# Shaping an antibody Fv against ORF54

The Fv covered a mostly helical surface of ORF54: two neighboring helices near the N-terminus, their flanking loops, and the end of another helix farther along the chain. All structures and binding outcomes here were computed, not measured.

Target (possibly one domain): MPMYTLENYLSTSAEDAKTSLKDLLVSNPEQALTMANSILEATKDSEGRKTLRKTASSIARQATKTISNHGGQNARS

Starting Fv: VH: QVQLVQSGAEVKKPGASVKVSCKASGYTFTDYWMHWVRQAPGQRLEWMGDIFPKLDITGYNQKFKGRVTITRDTSASTAYMELSSLRSEDTAVYYCARMDNNAFDSWGQGTLVTVSS VL: DIVMTQSPLSLPVTPGEPASISCRSRQSLRFTPRVDLLAWYLQKPGQSPQLLIYKASNRFSGVPDRFSGSGSGTDFTLKISRVEAEDVGVYYCFQSIQKPYTFGGGTKLEIK

Here is the predicted structure of the unmutated complex.
């Protein structure tokens, strides 16, 4: 599986970015979190990125919860 | 209307450096990735690297191994590509291109760089 | 690096007849189940490349509808339904799924 780049998500439509981020969240929550945060940083103060930022925020929250559940089972708290 | 206007042709000797500029207009320069692509005579197009001007994030084709430096001046809406330690095989037309929809939807006019003794 | 292989390398065509150009990638270009990051460019003699097709099948603004793209995954095709004299040049496929981004070797379309 190729690792998608920040540019892939920033250079596409919000709809295509959302579909890809949802797939990434399922297959690799840690990469999804990293990518979502990178998208949020890159689009800070940008006009016309509201939908993408909403998606990225939602993905980041879901990924954090998933990672926290798995990490809590294996590691110190 | 998106326009990318590049600096003029250059003639260089082996071992020198060249810096090509690309001035953007008609869109928000800092919101789109800018790329550099070259084409040696009779050869295919070759991606060299890119920059996200808002955050100064760069990526490079490892083929060039530190000989390429991509920079920008956000106040001038201008990207730059510098290629050092020039060799005769670096003779090519160098293009800047803007990425949108995961494709290069606008290209500069090209800058011929000739490297000869 | 993702190797992009085009065929044919040279494509002589009689005006008014169809043309078909193949592009194959060594790795999948899929970004979503319905989106592949594959573009087609035309470089006319003496000019910069120009975008024809993005995301495998989407015609860029201003591109005549005689141009169409199809395919997915690793196999892609550009078709010209009725070749015109202005279509001469070199056609390149291009992947933007992973760096370094790479182009095919080109297909030179000529009027015979």
């Amino acid at each position: 599986m190729p690792m998608y780049t920040l540019e892939n998500y920033l250079s596409t439509s919000a709809e295509d970015a959302k579909t890809s981020l949802k797939d990434l969240l399922v297959s690799n929550p840690e990469q999804a979190l990293t990518m979502a945060n990178s998208i949020l940083e890159a689009t800070k103060d940008s006009e016309g990125r509201k939908t993408l930022r909403k998606t990225a925020s939602s993905i980041a929250r879901q990924a954090t919860k998933t990672i926290s559940n798995h990490g809590g089972q294996n590691a110190r708290s | 209307q998106v326009q990318l206007v590049q600096s003029g042709a250059e003639v260089k000797k082996p071992g020198a450096s060249v810096k090509v500029s690309c001035k953007a207009s008609g869109y928000t320069f800092t919101d789109y990735w800018m790329h550099w692509v070259r084409q040696a005579p009779g050869q295919r197009l070759e991606w060299m690297g890119d920059i996200f001007p808002k955050l100064d994030i760069t990526g490079y084709n490892q083929k060039f191994k530190g000989r390429v430096t991509i920079t920008r001046d956000t106040s001038a809406s201008t990207a730059y590509m510098e290629l050092s330690s020039l060799r005769s095989e670096d003779t090519a037309v160098y293009y800047c291109a803007r990425m949108d929809n995961n494709a290069f939807d606008s290209w500069g006019q090209g800058t011929l760089v000739t490297v000869s003794s | 690096d993702i190797v992009m292989t085009q065929s044919p390398l040279s494509l002589p065509v009689t005006p008014g007849e169809p043309a078909s150009i193949s592009c194959r990638s060594r790795q999948s270009l899929r970004f979503t189940p319905r989106v592949d990051l594959l573009a087609w460019y035309l470089q006319k003699p003496g000019q910069s490349p120009q975008l024809l097709i993005y995301k495998a099948s989407n015609r860029f603004s201003g591109v005549p509808d005689r141009f169409s793209g199809s395919g997915s995954g690793t196999d892609f095709t550009l078709k010209i339904s009725r070749v015109e004299a202005e279509d001469v040049g070199v056609y390149y496929c291009f992947q933007s799924i992973q760096k370094p981004y790479t182009f095919g070797g080109g297909t030179k379309l000529e009027i015979k």

Numbering is sequential along each chain. Binder residues are marked VH or VL, and unmarked ones belong to the target. Each round was built on and compared with the reference, the best design so far.

## The Glu7 helix and CDR-L1

Round 1 put glutamate in place of VH Asp31 and isoleucine in place of VH Met99, and ranked better, becoming the reference. The aspartate had only grazed Ser46, whereas the longer glutamate packed against it and formed a hydrogen bond. Isoleucine kept methionine's packing on Glu7 and Ser11. Extra reach may have helped, though neither change was tested alone.

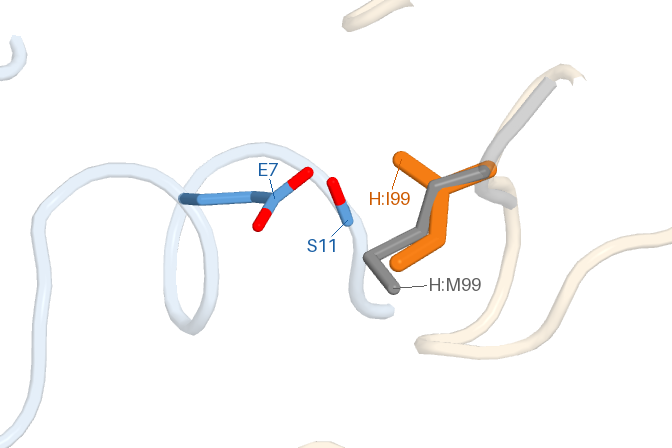
Isoleucine in place of VH Met99 beside Glu7 and Ser11, with the old side chain gray, the new orange and target residues blue. In every panel, a dashed line is a polar contact in that particular model; the text goes by what most predictions agree on, which may be fewer bonds.

Round 2, asparagine in place of VL Thr32 and valine in place of VL Ile97, left the ranking about level. Asparagine still lay against Thr19 and Ser20 and added a hydrogen bond to the Asp16 backbone, while valine still covered Tyr4. The reference stayed.

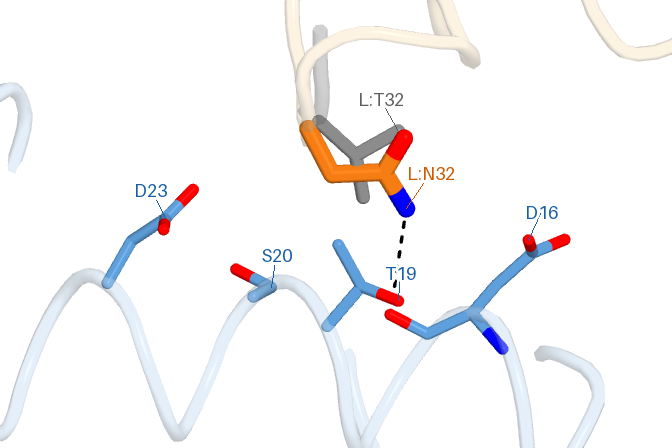
Asparagine in place of VL Thr32, with Asp16, Thr19 and Ser20.

With tyrosine in place of VL Phe31 and serine in place of VL Thr32, predicted affinity fell sharply in round 3. Tyrosine kept the ring's contacts with Tyr4, Asn8, Tyr9, Thr12 and Ser20, but serine lost threonine's packing on Thr19 and Ser20. That loss, or crowding by tyrosine's hydroxyl, could have been responsible.

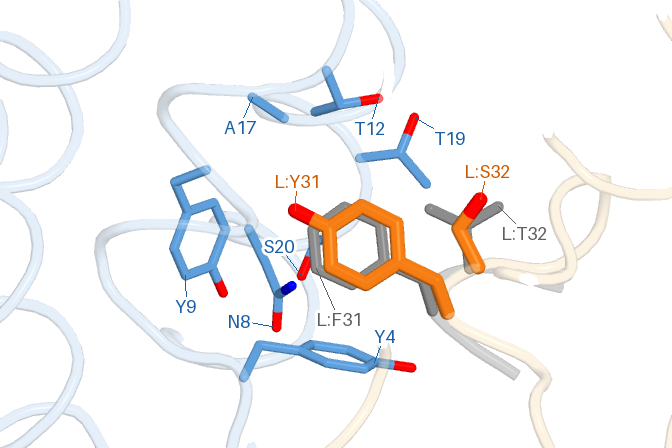
Tyrosine in place of VL Phe31 and serine in place of VL Thr32, near Tyr4, Tyr9 and Thr19.

## Around Ala42 and Glu7

Round 4 tried serine in place of VH Leu55 and phenylalanine in place of VL Tyr101, with no appreciable shift in rank. Serine traded packing on Glu41 and Ala42 for a hydrogen bond to the Ala42 backbone, and phenylalanine lost tyrosine's bond to Glu7. VH Lys54 also lost its hydrogen bonds, perhaps offset by a new salt bridge between VH Glu31 and Arg49.

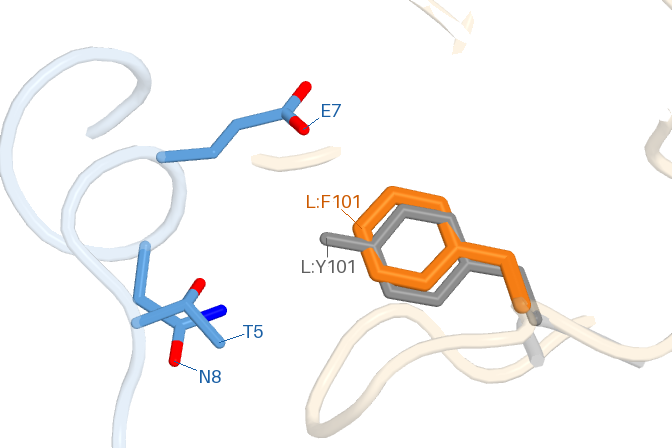
Phenylalanine in place of VL Tyr101, with Thr5, Glu7 and Asn8.

Isoleucine in place of VH Leu55 and glutamate in place of VH Asp100 were computed to be neutral in round 5. Isoleucine held Ala42 but released Glu41, and either acid merely brushed Ser11.

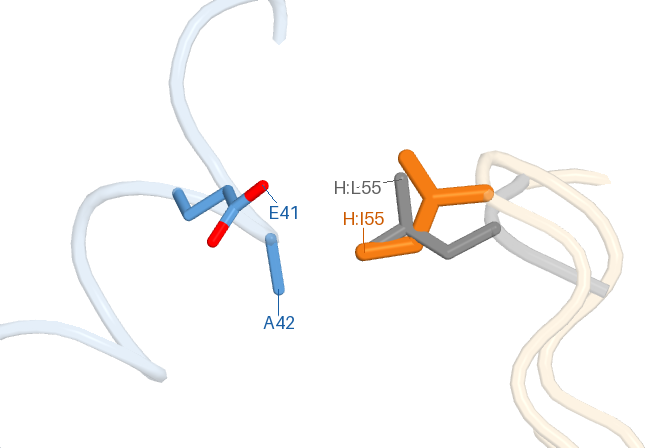
Isoleucine in place of VH Leu55, beside Glu41 and Ala42.

In round 6, alanine in place of VH Trp33 and isoleucine in place of VH Asn101 ranked about the same. Losing the indole removed most of that position's packing on Glu7, so a large ring seemed dispensable. Isoleucine preserved the backbone-to-backbone hydrogen bond with Ser11, which needs no particular side chain. The round 1 design remained the reference.

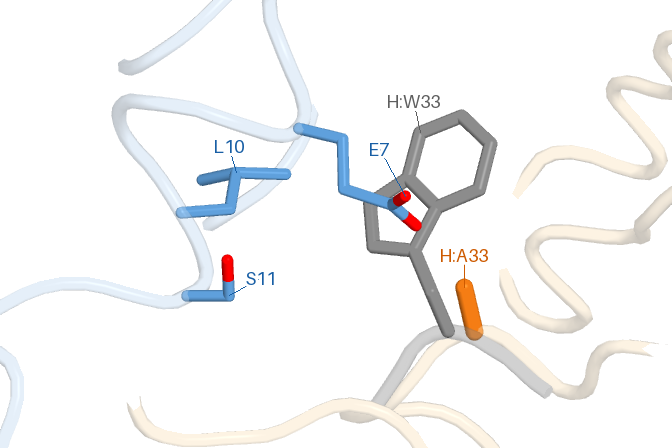
Alanine in place of VH Trp33, with Glu7, Leu10 and Ser11.

## The stretch from Tyr4 to Ser20

Round 7 combined aspartate in place of VH Asn102 with methionine in place of VL Thr32, and ranked far worse. Aspartate kept the bonds to Ser11 and Thr12 but, lacking an amide donor, lost the one to the Asn8 backbone. Methionine shifted packing from Ser20 to Asp16. Burying a negative charge near an already acidic surface may have been costly.

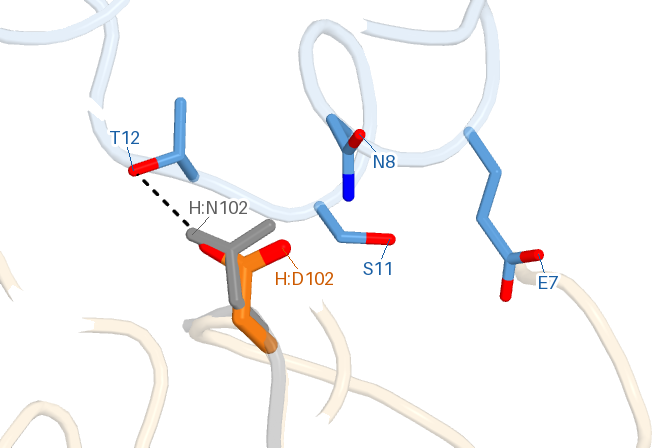
Aspartate in place of VH Asn102, with Asn8, Ser11 and Thr12.

Predicted affinity fell in round 8, with isoleucine in place of VL Val35 and asparagine in place of VL Ser96. Isoleucine packed on Asp16, which valine had only skimmed, and asparagine kept the backbone bond to Asn8. VL Tyr101 lost its packing on Glu7, but the contacts offered no clear explanation.

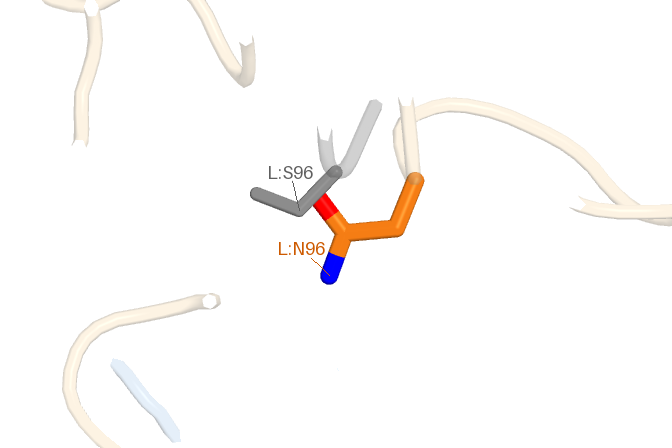
Asparagine in place of VL Ser96, with no target residue close enough to draw.

Leucine in place of VH Asp100 and valine in place of VL Phe31 were computed to be strongly unfavorable in round 9. Leucine made no lasting contact, and valine reached only Tyr4 of the ring's many partners. VH Asn102 also lost hydrogen bonds to Asn8, Ser11 and Thr12, suggesting that the damage spread across both chains.

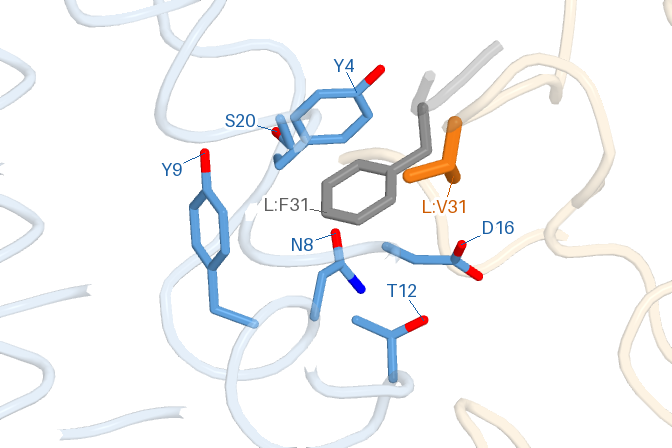
Valine in place of VL Phe31, with Tyr4, Asn8, Tyr9 and Thr12.

Round 10 brought isoleucine in place of VL Thr32 and alanine in place of VL Ile97, and ranked worse. Isoleucine added Asp16 to threonine's contacts, but alanine scarcely reached Tyr4, and VL Phe31 slipped off Asn8. Since valine had been tolerated at VL 97, alanine was plausibly too small.

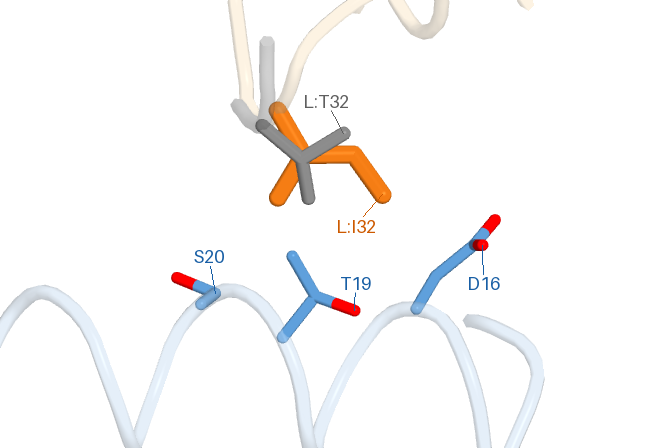
Isoleucine in place of VL Thr32, with Asp16, Thr19 and Ser20.

For round 11, tyrosine in place of VH Trp33 and valine in place of VH Asn102 raised predicted affinity, and this design became the reference. Tyrosine packed on Glu7 as tryptophan had. Valine gave up asparagine's bonds to Asn8 and Thr12, but packed against Asn8, Ser11 and Thr12 and gained another backbone bond to Ser11. Snug, uncharged packing may suit this spot, which would also fit the aspartate result, although tyrosine could share the credit.

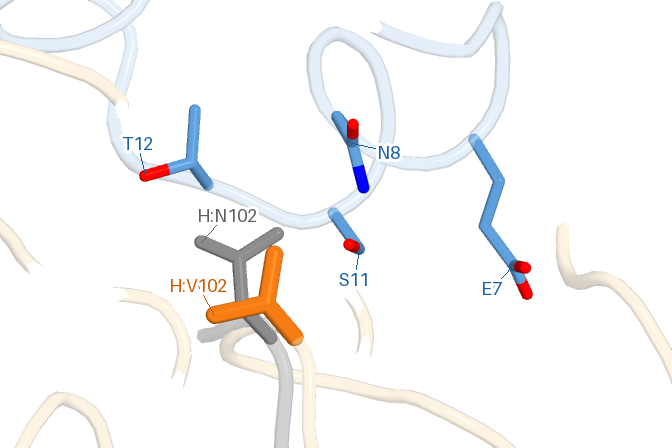
Valine in place of VH Asn102, with Asn8, Ser11 and Thr12.

## The surrounding CDR loops

Round 12, glutamate in place of VL Pro33 and threonine in place of VL Ser96, ranked level with the new reference. Proline had hardly met Thr19 and Asp23, so glutamate's lack of steady contact sacrificed little. Threonine kept the backbone bond to Asn8.

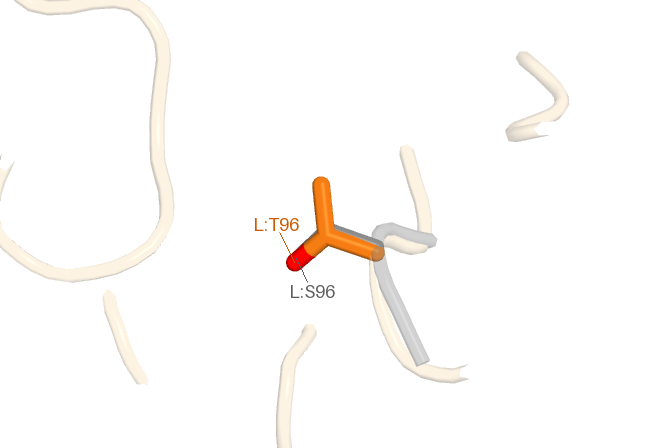
Threonine in place of VL Ser96, with no target residue near enough to show.

Round 13 placed leucine in place of VH Lys54 and serine in place of VH Asp100, and predicted affinity dropped. Serine, like aspartate, only grazed Ser11. Leucine could not replace lysine's hydrogen bonds to Ser46 and the backbones of Ala42 and Lys44, and neighboring packing loosened. Those bonds had vanished harmlessly in round 4, so they probably were not the whole explanation.

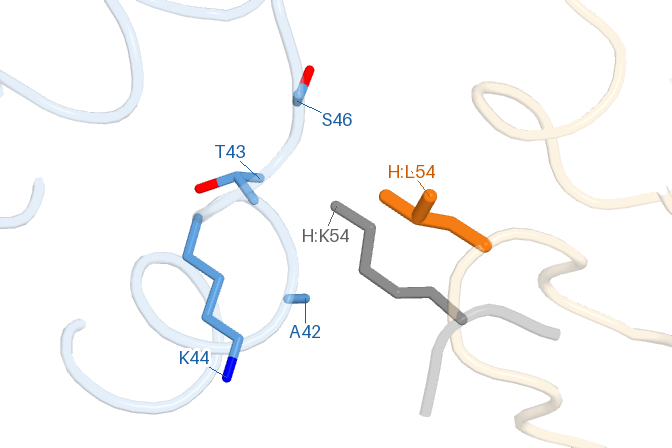
Leucine in place of VH Lys54, with Ala42, Lys44 and Ser46.

Lysine in place of VH Leu55 and tryptophan in place of VL Phe31 ranked far worse in round 14. Lysine turned packing on Glu41 into a salt bridge, but tryptophan lost Tyr4, as did the backbone of VL Arg30. With VH 55 tolerant earlier, the oversized ring was the likelier cause.

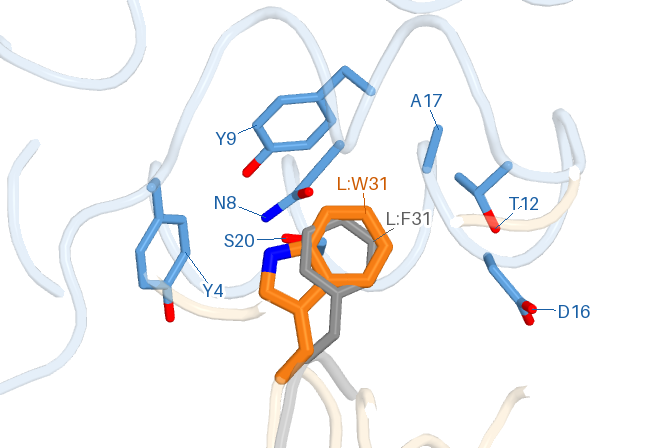
Tryptophan in place of VL Phe31, with Tyr4, Tyr9, Thr12 and Asp16.

In round 15, threonine in place of VH Asn101 and arginine in place of VL Lys55 left predicted affinity essentially unchanged. The backbone bond to Ser11 survived. Arginine lost lysine's hydrogen bond to Thr12 and salt bridge with Asp16, with no evident penalty.

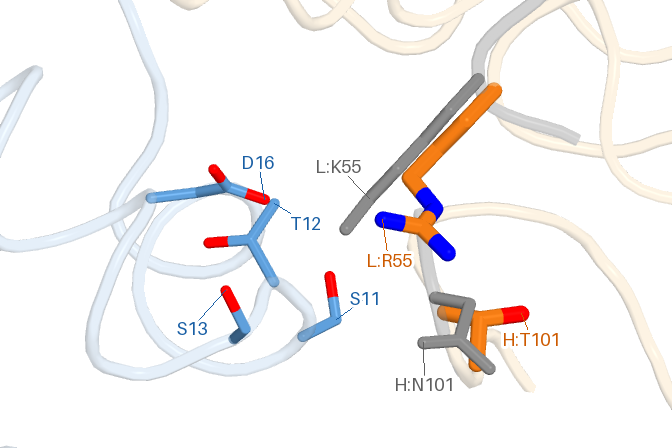
Arginine in place of VL Lys55 and threonine in place of VH Asn101, near Ser11, Thr12 and Asp16.

## What this surface wants

The round 11 design was best overall, carrying VH Glu31, Tyr33, Ile99 and Val102. It ranked far better than the start, with a confidently predicted interface.

Final Fv: VH: QVQLVQSGAEVKKPGASVKVSCKASGYTFTEYYMHWVRQAPGQRLEWMGDIFPKLDITGYNQKFKGRVTITRDTSASTAYMELSSLRSEDTAVYYCARIDNVAFDSWGQGTLVTVSS VL: DIVMTQSPLSLPVTPGEPASISCRSRQSLRFTPRVDLLAWYLQKPGQSPQLLIYKASNRFSGVPDRFSGSGSGTDFTLKISRVEAEDVGVYYCFQSIQKPYTFGGGTKLEIK

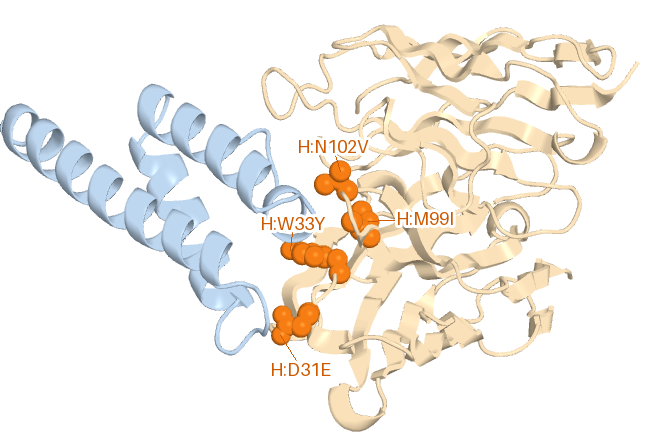
The final complex, target pale blue and binder pale orange, with side chains differing from the start as orange spheres.

The predictions favored phenylalanine at VL 31, spanning the surface from Tyr4 to Ser20. Every design replacing it ranked far worse, though each carried a second change. They also favored compact, uncharged valine at VH 102 against Asn8, Ser11 and Thr12, tyrosine at VH 33 and isoleucine at VH 99 against Glu7, and long polar side chains at VH 31 and 54 reaching Ser46. Isoleucine or valine at VL 97 kept Tyr4 covered, while VH 101 bonded through its backbone and tolerated substitution.

On these paired changes, the predictions argued against an acid at VH 102, alanine at VL 97 and leucine at VH 54. Extra hydrogen bonds or salt bridges alone did not reliably improve the ranking.